# Shaping an antibody interface for a DUF2190 protein

The target is a DUF2190 family protein from Aurantimonadaceae, or possibly one domain of it. Its binding site is mostly loops rich in small and polar residues, flanked by strands and a touch of helix.

Target sequence: MRDFSRDIKAEQALAPAIRVGSATGGGVDRLGFEALTFAIHAGDWTDGTHTVSADHSDDGTTWESIPADQIIGAFPVVSAVGAENTITMVGYIGDRRYVRAKSTVTGSPVTGAAIGISVLLGRAHSRPVAA

Starting antibody Fv: VH: QVQLQQSGAELVKPGASVKLSCKASGYDFTKFGMYWVKQRPGQGLEWIGEIYPSRDKTNFNEKFKSKATLTVDKSSSTAYMQLSSLTSEDSAVYYCTRLAPPDYWGQGTLVTVSA VL: DIQMTQSPASLSVSVGETVTITCRASENVGDQFAWYQQKQGKSPQLLVYAADDLADGVPSRFSGSGSGTQYSLKINSLQSEDFGSYYCQHDLKGSITFGGGTKLEIK

Computed backbone of the complex, before any changes:
């Protein structure tokens, strides 16, 4: 297989931005897909503690934190040089229809960090013939 | 088992300087920032500044920029705060704290400035 | 200069009561808002971050709410271990301010 761009759908969960404050992304609807992965892109980091987390929802309006036992991997904390310019993949094995990503900033960053988050959706419900 | 162990109480004279320490254990010191907070007796909390050990980067509350100096020693996992030109206004408990949920705090160091 | 006006300054209540503490910011602080608890003789501890997210290990009887300039901390069914001081805090870009505190005394 040389390409899988037609096998996945990417949604912007948290718009890429240089962040000095907390942000909550919009809801991402997984309808029609069985697999969901967060892709957390950290660019340059200078200061601040940037804690990534996610919520899930049945209706897209009432949100709860995703329990740790429904996560594959770990959401990053971007607070050091070793965390900058990385991509972290975090799987979601829960069954809720909507997810959203969050970046919580603590401390008093002046410059902050570049953070963006995508949701990658796979295993479309109408795809079983391809697998 | 994350612990922040602060140095003992200080009794100092006006005009002097003091250097407080905060020794971290139970985690990788270079992966998190360290914050410093002041609490005068019977009063609330004031944010002094923060330091990020991996980059040796500091940020300050403007009120404390000329009062406090923040440094780290990565080999001993210890953060330091030096307070200069002490006055009675500097008499307080000083806390170090690790940035991120969950937070971890040192036990505090009492500084008393007395003639 | 974002000012944080916290009320009440002190409160005496009985175990089992519901308590609400309020904090008003002088300008919109959005989700850059937190609540801390400090028990007598102890260090502060984070209770709520991002306005309404409970820190790990905080009992569900605590809840944070609000947005913009008006925020509340609610304690349902107060327990004896809940006495102490409570502080609101914002951390909007380059400016960090704590509220004046609320001393919660158990009758």
């Amino acid at each position: 297989m040389r390409d899988f761009s037609r096998d996945i759908k990417a949604e912007q969960a948290l718009a890429p931005a240089i962040r000095v404050g907390s942000a909550t992304g919009g809801g991402v609807d997984r309808l029609g897909f069985e697999a969901l992965t967060f892709a957390i892109h950290a660019g340059d980091w200078t200061d601040g503690t940037h804690t990534v987390s996610a919520d899930h929802s049945d209706d897209g309006t009432t949100w709860e934190s995703i329990p740790a036992d429904q996560i594959i991997g770990a959401f990053p904390v971007v607070s050091a040089v070793g965390a900058e310019n990385t991509i972290t993949m975090v799987g979601y094995i829960g069954d809720r229809r909507y997810v959203r990503a969050k970046s919580t900033v603590t401390g008093s960053p002046v410059t902050g960090a570049a953070i963006g988050i995508s949701v990658l959706l796979g295993r479309a419900h109408s795809r079983p013939v391809a697998a | 088992q994350v612990q922040l162990q602060q140095s003992g109480a200080e009794l100092v004279k006006p005009g002097a300087s003091v250097k407080l320490s905060c020794k971290a254990s139970g985690y990788d010191f270079t992966k998190f920032g360290m914050y410093w907070v002041k609490q005068r007796p019977g009063q609330g909390l004031e944010w002094i500044g923060e330091i990020y050990p991996s980059r040796d980067k500091t940020n300050f509350n403007e009120k404390f920029k000329s009062k406090a100096t923040l440094t780290v020693d990565k080999s001993s996992s210890t953060a330091y705060m030096q307070l200069s030109s002490l006055t009675s206004e500097d008499s307080a408990v000083y806390y170090c704290t690790r940035l991120a949920p969950p937070d971890y705090w040192g036990q505090g160091t009492l500084v008393t400035v007395s003639a | 200069d974002i000012q944080m006006t916290q009320s009440p300054a002190s409160l005496s209540v009985s175990v089992g009561e519901t308590v609400t503490i309020t904090c008003r910011a002088s300008e919109n602080v959005g989700d850059q808002f937190a609540w801390y608890q400090q028990k007598q003789g102890k260090s502060p501890q984070l209770l709520v971050y991002a306005a309404d997210d409970l820190a790990d290990g905080v009992p569900s009887r605590f809840s944070g709410s609000g947005s913009g300039t008006q925020y509340s901390l609610k304690i349902n069914s107060l327990q004896s271990e809940d006495f102490g001081s409570y502080y609101c805090q914002h951390d909007l870009k380059g400016s960090i301010t704590f509220g004046g505190g609320t001393k919660l005394e158990i009758k």

Residues are numbered sequentially along each chain, not by an antibody scheme. Every structure here is a model, and every binding effect is a prediction drawn from those models, not a measurement. Each trial is built on and compared with the best design so far, called the template.

## Trial 1: Heavy-chain S54V

Against the target, heavy-chain S54V makes for a much worse predicted binder. In the template, this CDR-H2 serine rests against target A80 and V81 and hydrogen-bonds to the V81 backbone. The variant has no reliable pose, but valine's lack of a hydroxyl is a plausible cause.

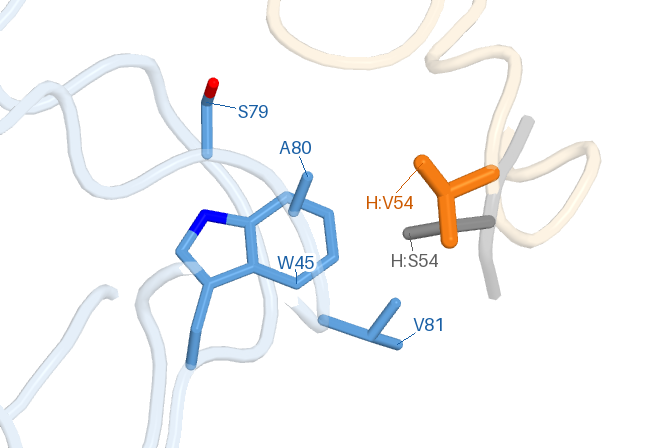
Heavy-chain S54V near target A80 and V81, with the old side chain gray, the new one orange and target residues blue. These views use one predicted model apiece and draw its polar contacts as dashes; some don't hold up in repeat predictions, and the text doesn't count them.

## Trial 2: Heavy-chain Y52R and L99Y

With heavy-chain Y52R and L99Y, predicted binding weakens sharply, and no convincing complex forms. Heavy-chain Y52 normally lies against target W45, D47 and G48, hydrogen-bonding to the G48 backbone, while heavy-chain L99 only grazes target T49 and T106. Losing the well-placed ring may be costly, though either change could be responsible.

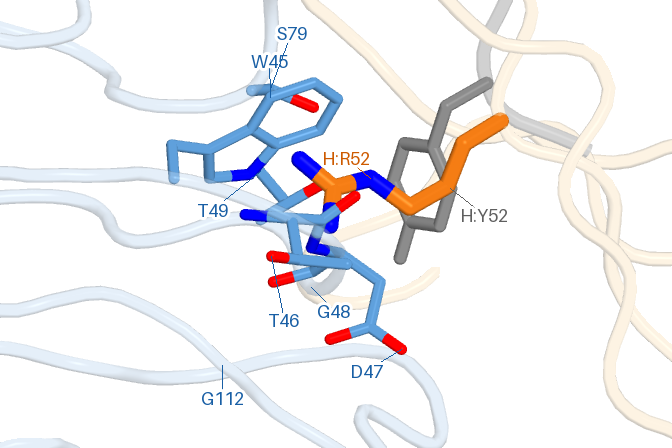
Heavy-chain Y52R, laid onto the template's pose, beside target W45, D47 and G48.

## Trial 3: Heavy-chain L99S

If heavy-chain L99S is engineered in, the target is expected to find the antibody a far looser partner, with no dependable pose. The leucine's faint contacts with target T49 and T106 don't explain so large a loss. Its hydrophobic bulk may support CDR-H3 in a way serine cannot.

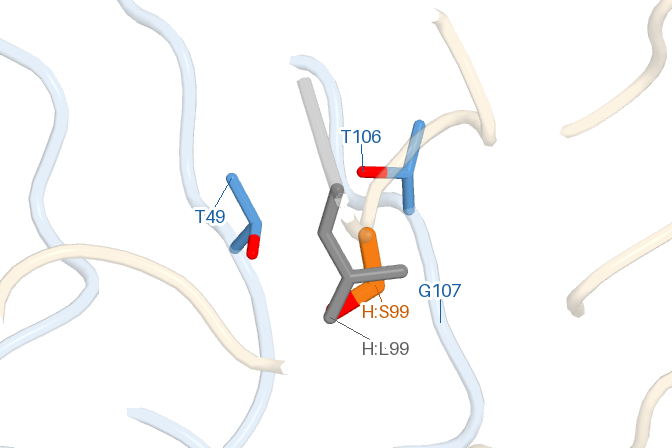
Heavy-chain L99S, laid onto the template's pose, near target T49, T106 and G107.

## Trial 4: Light-chain Y49N

Light-chain Y49N makes little difference to predicted complex formation. The framework tyrosine leans on target T104, whereas the smaller asparagine just brushes T104 and T106. Elsewhere, heavy-chain P101 gains contact with target T51 and light-chain I96 loses target S108. The ring seems dispensable, but the template stays.

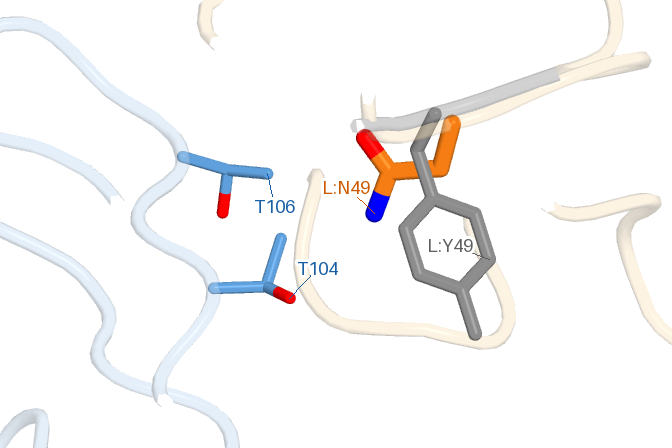
Light-chain Y49N beside target T104 and T106.

## Trial 5: Heavy-chain Y52N and K57R, light-chain Q32I

When heavy-chain Y52N and K57R are applied with light-chain Q32I, modelled binding weakens greatly and the pose becomes uncertain. The changes remove the ring against target W45, D47 and G48, alter a salt bridge partner of target D47, and replace the polar side chain on target G21. Heavy-chain Y52 is again a suspect, though it is not isolated.

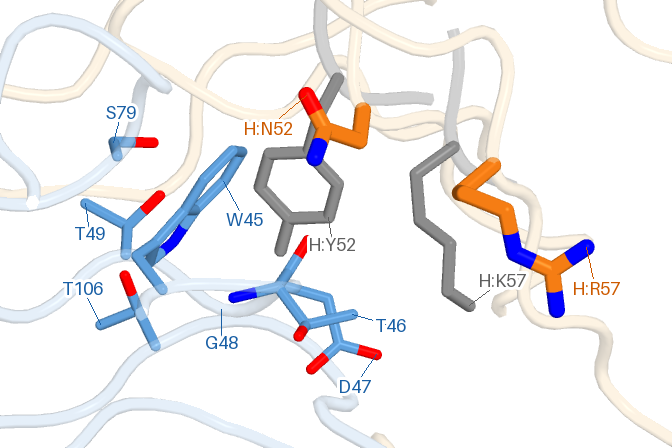
Heavy-chain Y52N and K57R, laid onto the template's pose, along target W45 to T49.

## Trial 6: Heavy-chain F32D, light-chain D91Y

Together, heavy-chain F32D and light-chain D91Y make for a far worse predicted binder that lacks a trustworthy pose. The first puts a charge where a ring covered target V77. The second puts a large ring where aspartate skimmed target V105 to G107. Lost hydrophobic contact or crowding could each account for the result.

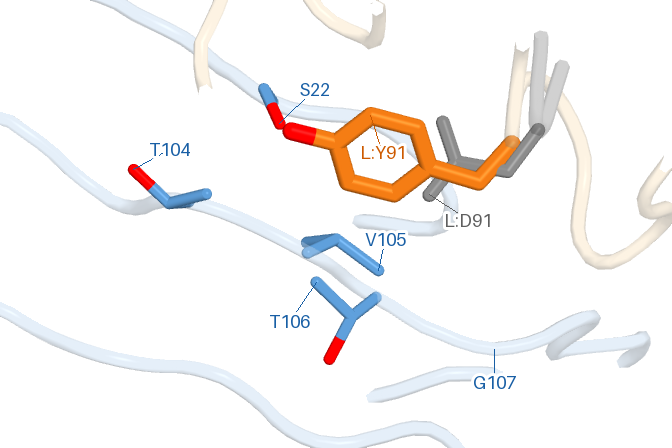
Light-chain D91Y, laid onto the template's pose, near target V105, T106 and G107.

## Trial 7: Heavy-chain K57R

With heavy-chain K57R, predicted binding holds roughly steady. Arginine keeps lysine's salt bridge to target D47 but gives up contact with target T46, so either positive side chain appears to serve. This points to the other changes in trial 5 as the likelier culprits. The template keeps its lysine.

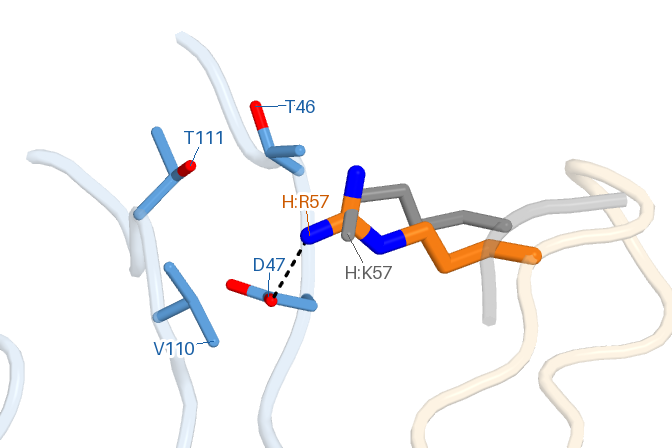
Heavy-chain K57R beside target T46 and D47.

## Trial 8: Heavy-chain S54R

Given heavy-chain S54R, the target should find the antibody a much looser partner, and the models settle on no firm pose. A long, charged arginine is probably a poor substitute for a short hydroxyl tucked against the backbone of target V81.

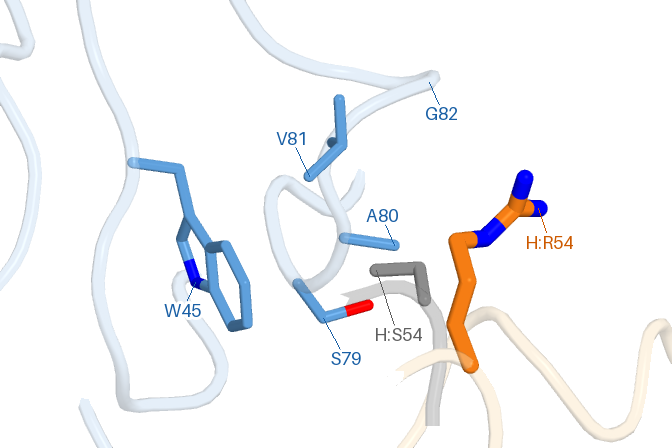
Heavy-chain S54R near target S79 to G82.

## Trial 9: Heavy-chain F32L and G33S

Heavy-chain F32L and G33S bring a large predicted loss in complex formation, leaving no credible pose. Leucine replaces the aromatic surface on target V77, and serine adds a side chain where glycine lay close to target T49 and S79. The ring, the spare room or both may matter.

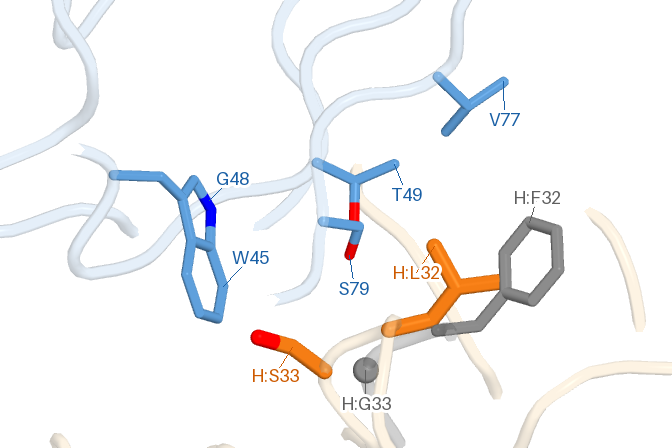
Heavy-chain F32L and G33S, laid onto the template's pose, near target T49, V77 and S79.

## Trial 10: Heavy-chain S54I and N59Q

When heavy-chain S54I and N59Q are applied, contact with the target should weaken. Isoleucine still touches target A80 but loses V81 and its backbone hydrogen bond. Glutamine bonds to the backbone of target G107 and S108, giving up asparagine's bond to D47. Heavy-chain Y52 and light-chain I96 also lose contacts.

The two effects can't be separated. Still, isoleucine retains a pose where the smaller valine did not, so the missing hydroxyl fits all the results at heavy-chain position 54 better than size alone.

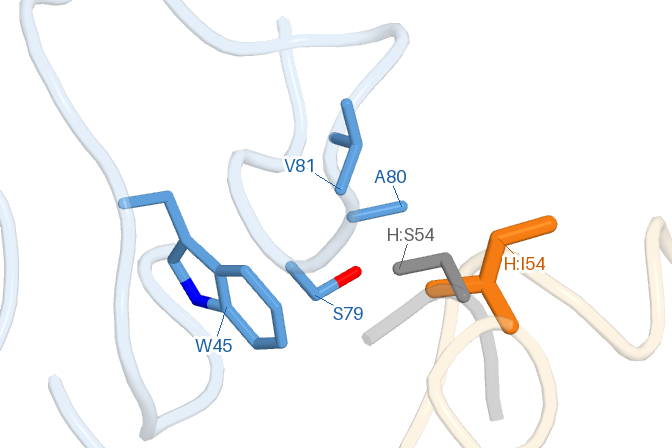
Heavy-chain S54I beside target A80 and V81.

## Trial 11: Heavy-chain E50S

Against the target, heavy-chain E50S makes for a better predicted binder. The glutamate presses on target G107 and S108 and hydrogen-bonds to S108, while serine makes no lasting contact. Light-chain I96 loses S108 too, but the backbone of light-chain D91 gains a bond to it.

Burying a charge without an opposite partner is costly, and that cost may have outweighed glutamate's bonds. This design becomes the template.

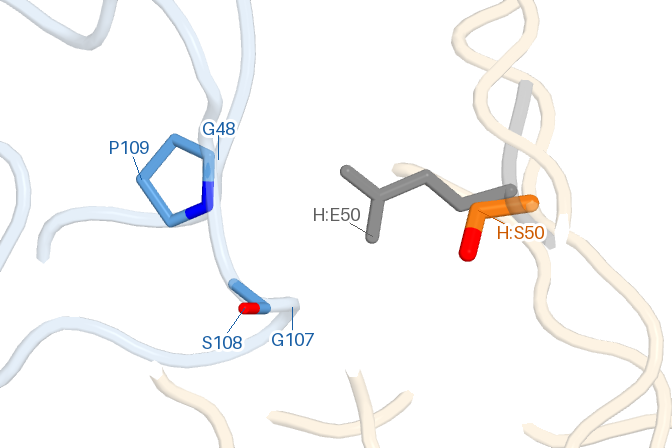
Heavy-chain E50S near target G107, S108 and P109.

## Trial 12: Heavy-chain K31S and F32W, light-chain D53Y

With heavy-chain K31S and F32W plus light-chain D53Y, modelled binding stays about level. Tryptophan keeps target V77 and adds T49, but heavy-chain position 31 loses its backbone bond to target S79. The light-chain tyrosine trades a salt bridge with target K102 for packing against it and hydrogen bonds to target T24 and R100. Gains and losses may cancel, and none of the changes is kept.

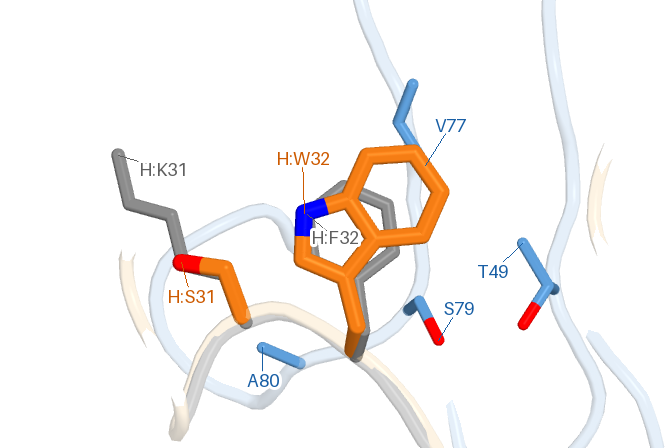
Heavy-chain F32W and K31S near target T49, V77, S79 and A80.

## Trial 13: Heavy-chain P101V, light-chain D31L

If heavy-chain P101V and light-chain D31L are introduced, the target is predicted to find the antibody a tighter partner. Valine, like proline, scarcely reaches target T51, T104 and T106. Leucine settles against target S22, which aspartate only grazed. Meanwhile heavy-chain F32 gains contact with target T49, and heavy-chain Y35 loses a hydrogen bond to it.

Better packing by CDR-L1 or a subtly reshaped CDR-H3 could explain the gain. Both changes join the template.

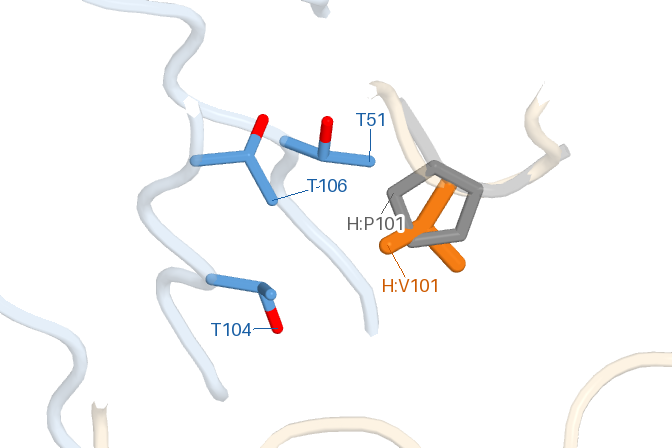
Heavy-chain P101V near target T51, T104 and T106.

## Trial 14: Heavy-chain D28T, F32Y and L99I

Heavy-chain D28T, F32Y and L99I yield a predicted gain in complex formation. Position 28 makes no stable target contact either way. Tyrosine keeps phenylalanine's hold on target T49 and V77 and extends to S79. Isoleucine nestles against target T106 and G107, and its backbone bonds to T49 where leucine's bonded to T106. Light-chain I96 regains target S108, while heavy-chain Y35 loses G107.

Refined packing from similar side chains is a plausible reason, though no single change can take the credit. All three are kept.

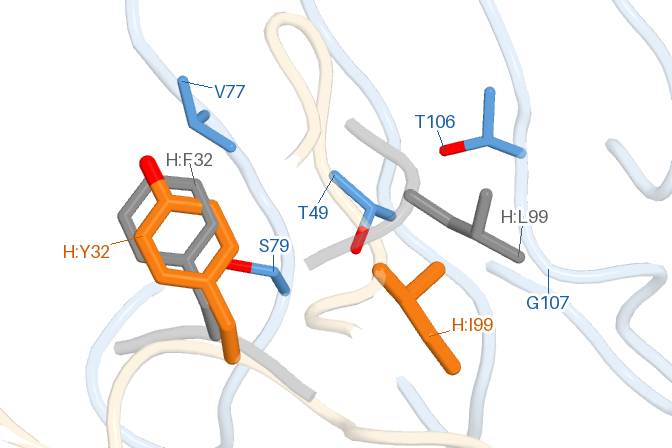
Heavy-chain F32Y and L99I among target T49, V77, S79, T106 and G107.

## What this target wants

The best design comes from trial 14. It carries heavy-chain D28T, F32Y, E50S, L99I and P101V with light-chain D31L, has a confidently modelled interface, and is predicted to bind far better than the starting antibody.

Final sequence: VH: QVQLQQSGAELVKPGASVKLSCKASGYTFTKYGMYWVKQRPGQGLEWIGSIYPSRDKTNFNEKFKSKATLTVDKSSSTAYMQLSSLTSEDSAVYYCTRIAVPDYWGQGTLVTVSA VL: DIQMTQSPASLSVSVGETVTITCRASENVGLQFAWYQQKQGKSPQLLVYAADDLADGVPSRFSGSGSGTQYSLKINSLQSEDFGSYYCQHDLKGSITFGGGTKLEIK

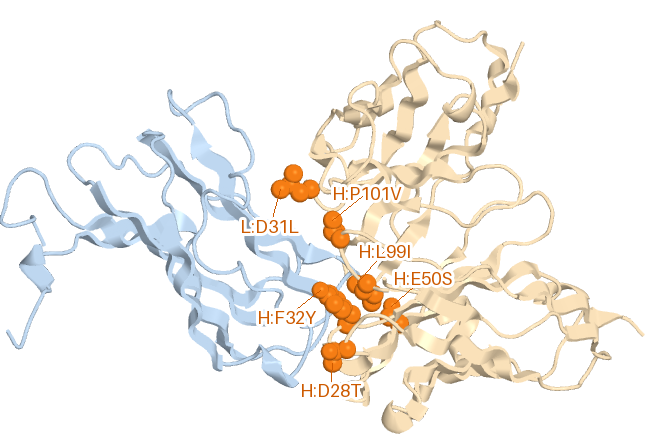
The final complex, with the target pale blue, the antibody pale orange and the changed side chains as orange spheres.

The predictions favor preserving the CDR-H2 grip. Heavy-chain Y52 supplies a ring and a hydrogen bond at target G48, and heavy-chain S54 a small hydroxyl for the target V81 backbone. Heavy-chain R55, never varied, pairs with target E84. Beside target D47, heavy-chain position 57 accepts lysine or arginine, and heavy-chain N59 adds a hydrogen bond.

They also favor an aromatic at heavy-chain 32 over target V77, a branched hydrophobic residue at heavy-chain 99, and a small, neutral serine at heavy-chain 50. In the final model, light-chain L31 and Q32 meet target S22, while the CDR-L3 backbone holds target S108 through hydrogen bonds.

The clearest changes to avoid are replacing heavy-chain S54 and cutting heavy-chain L99 down to serine. Removing the ring at heavy-chain 32 or 52 also looks risky, although that evidence comes only from combined changes.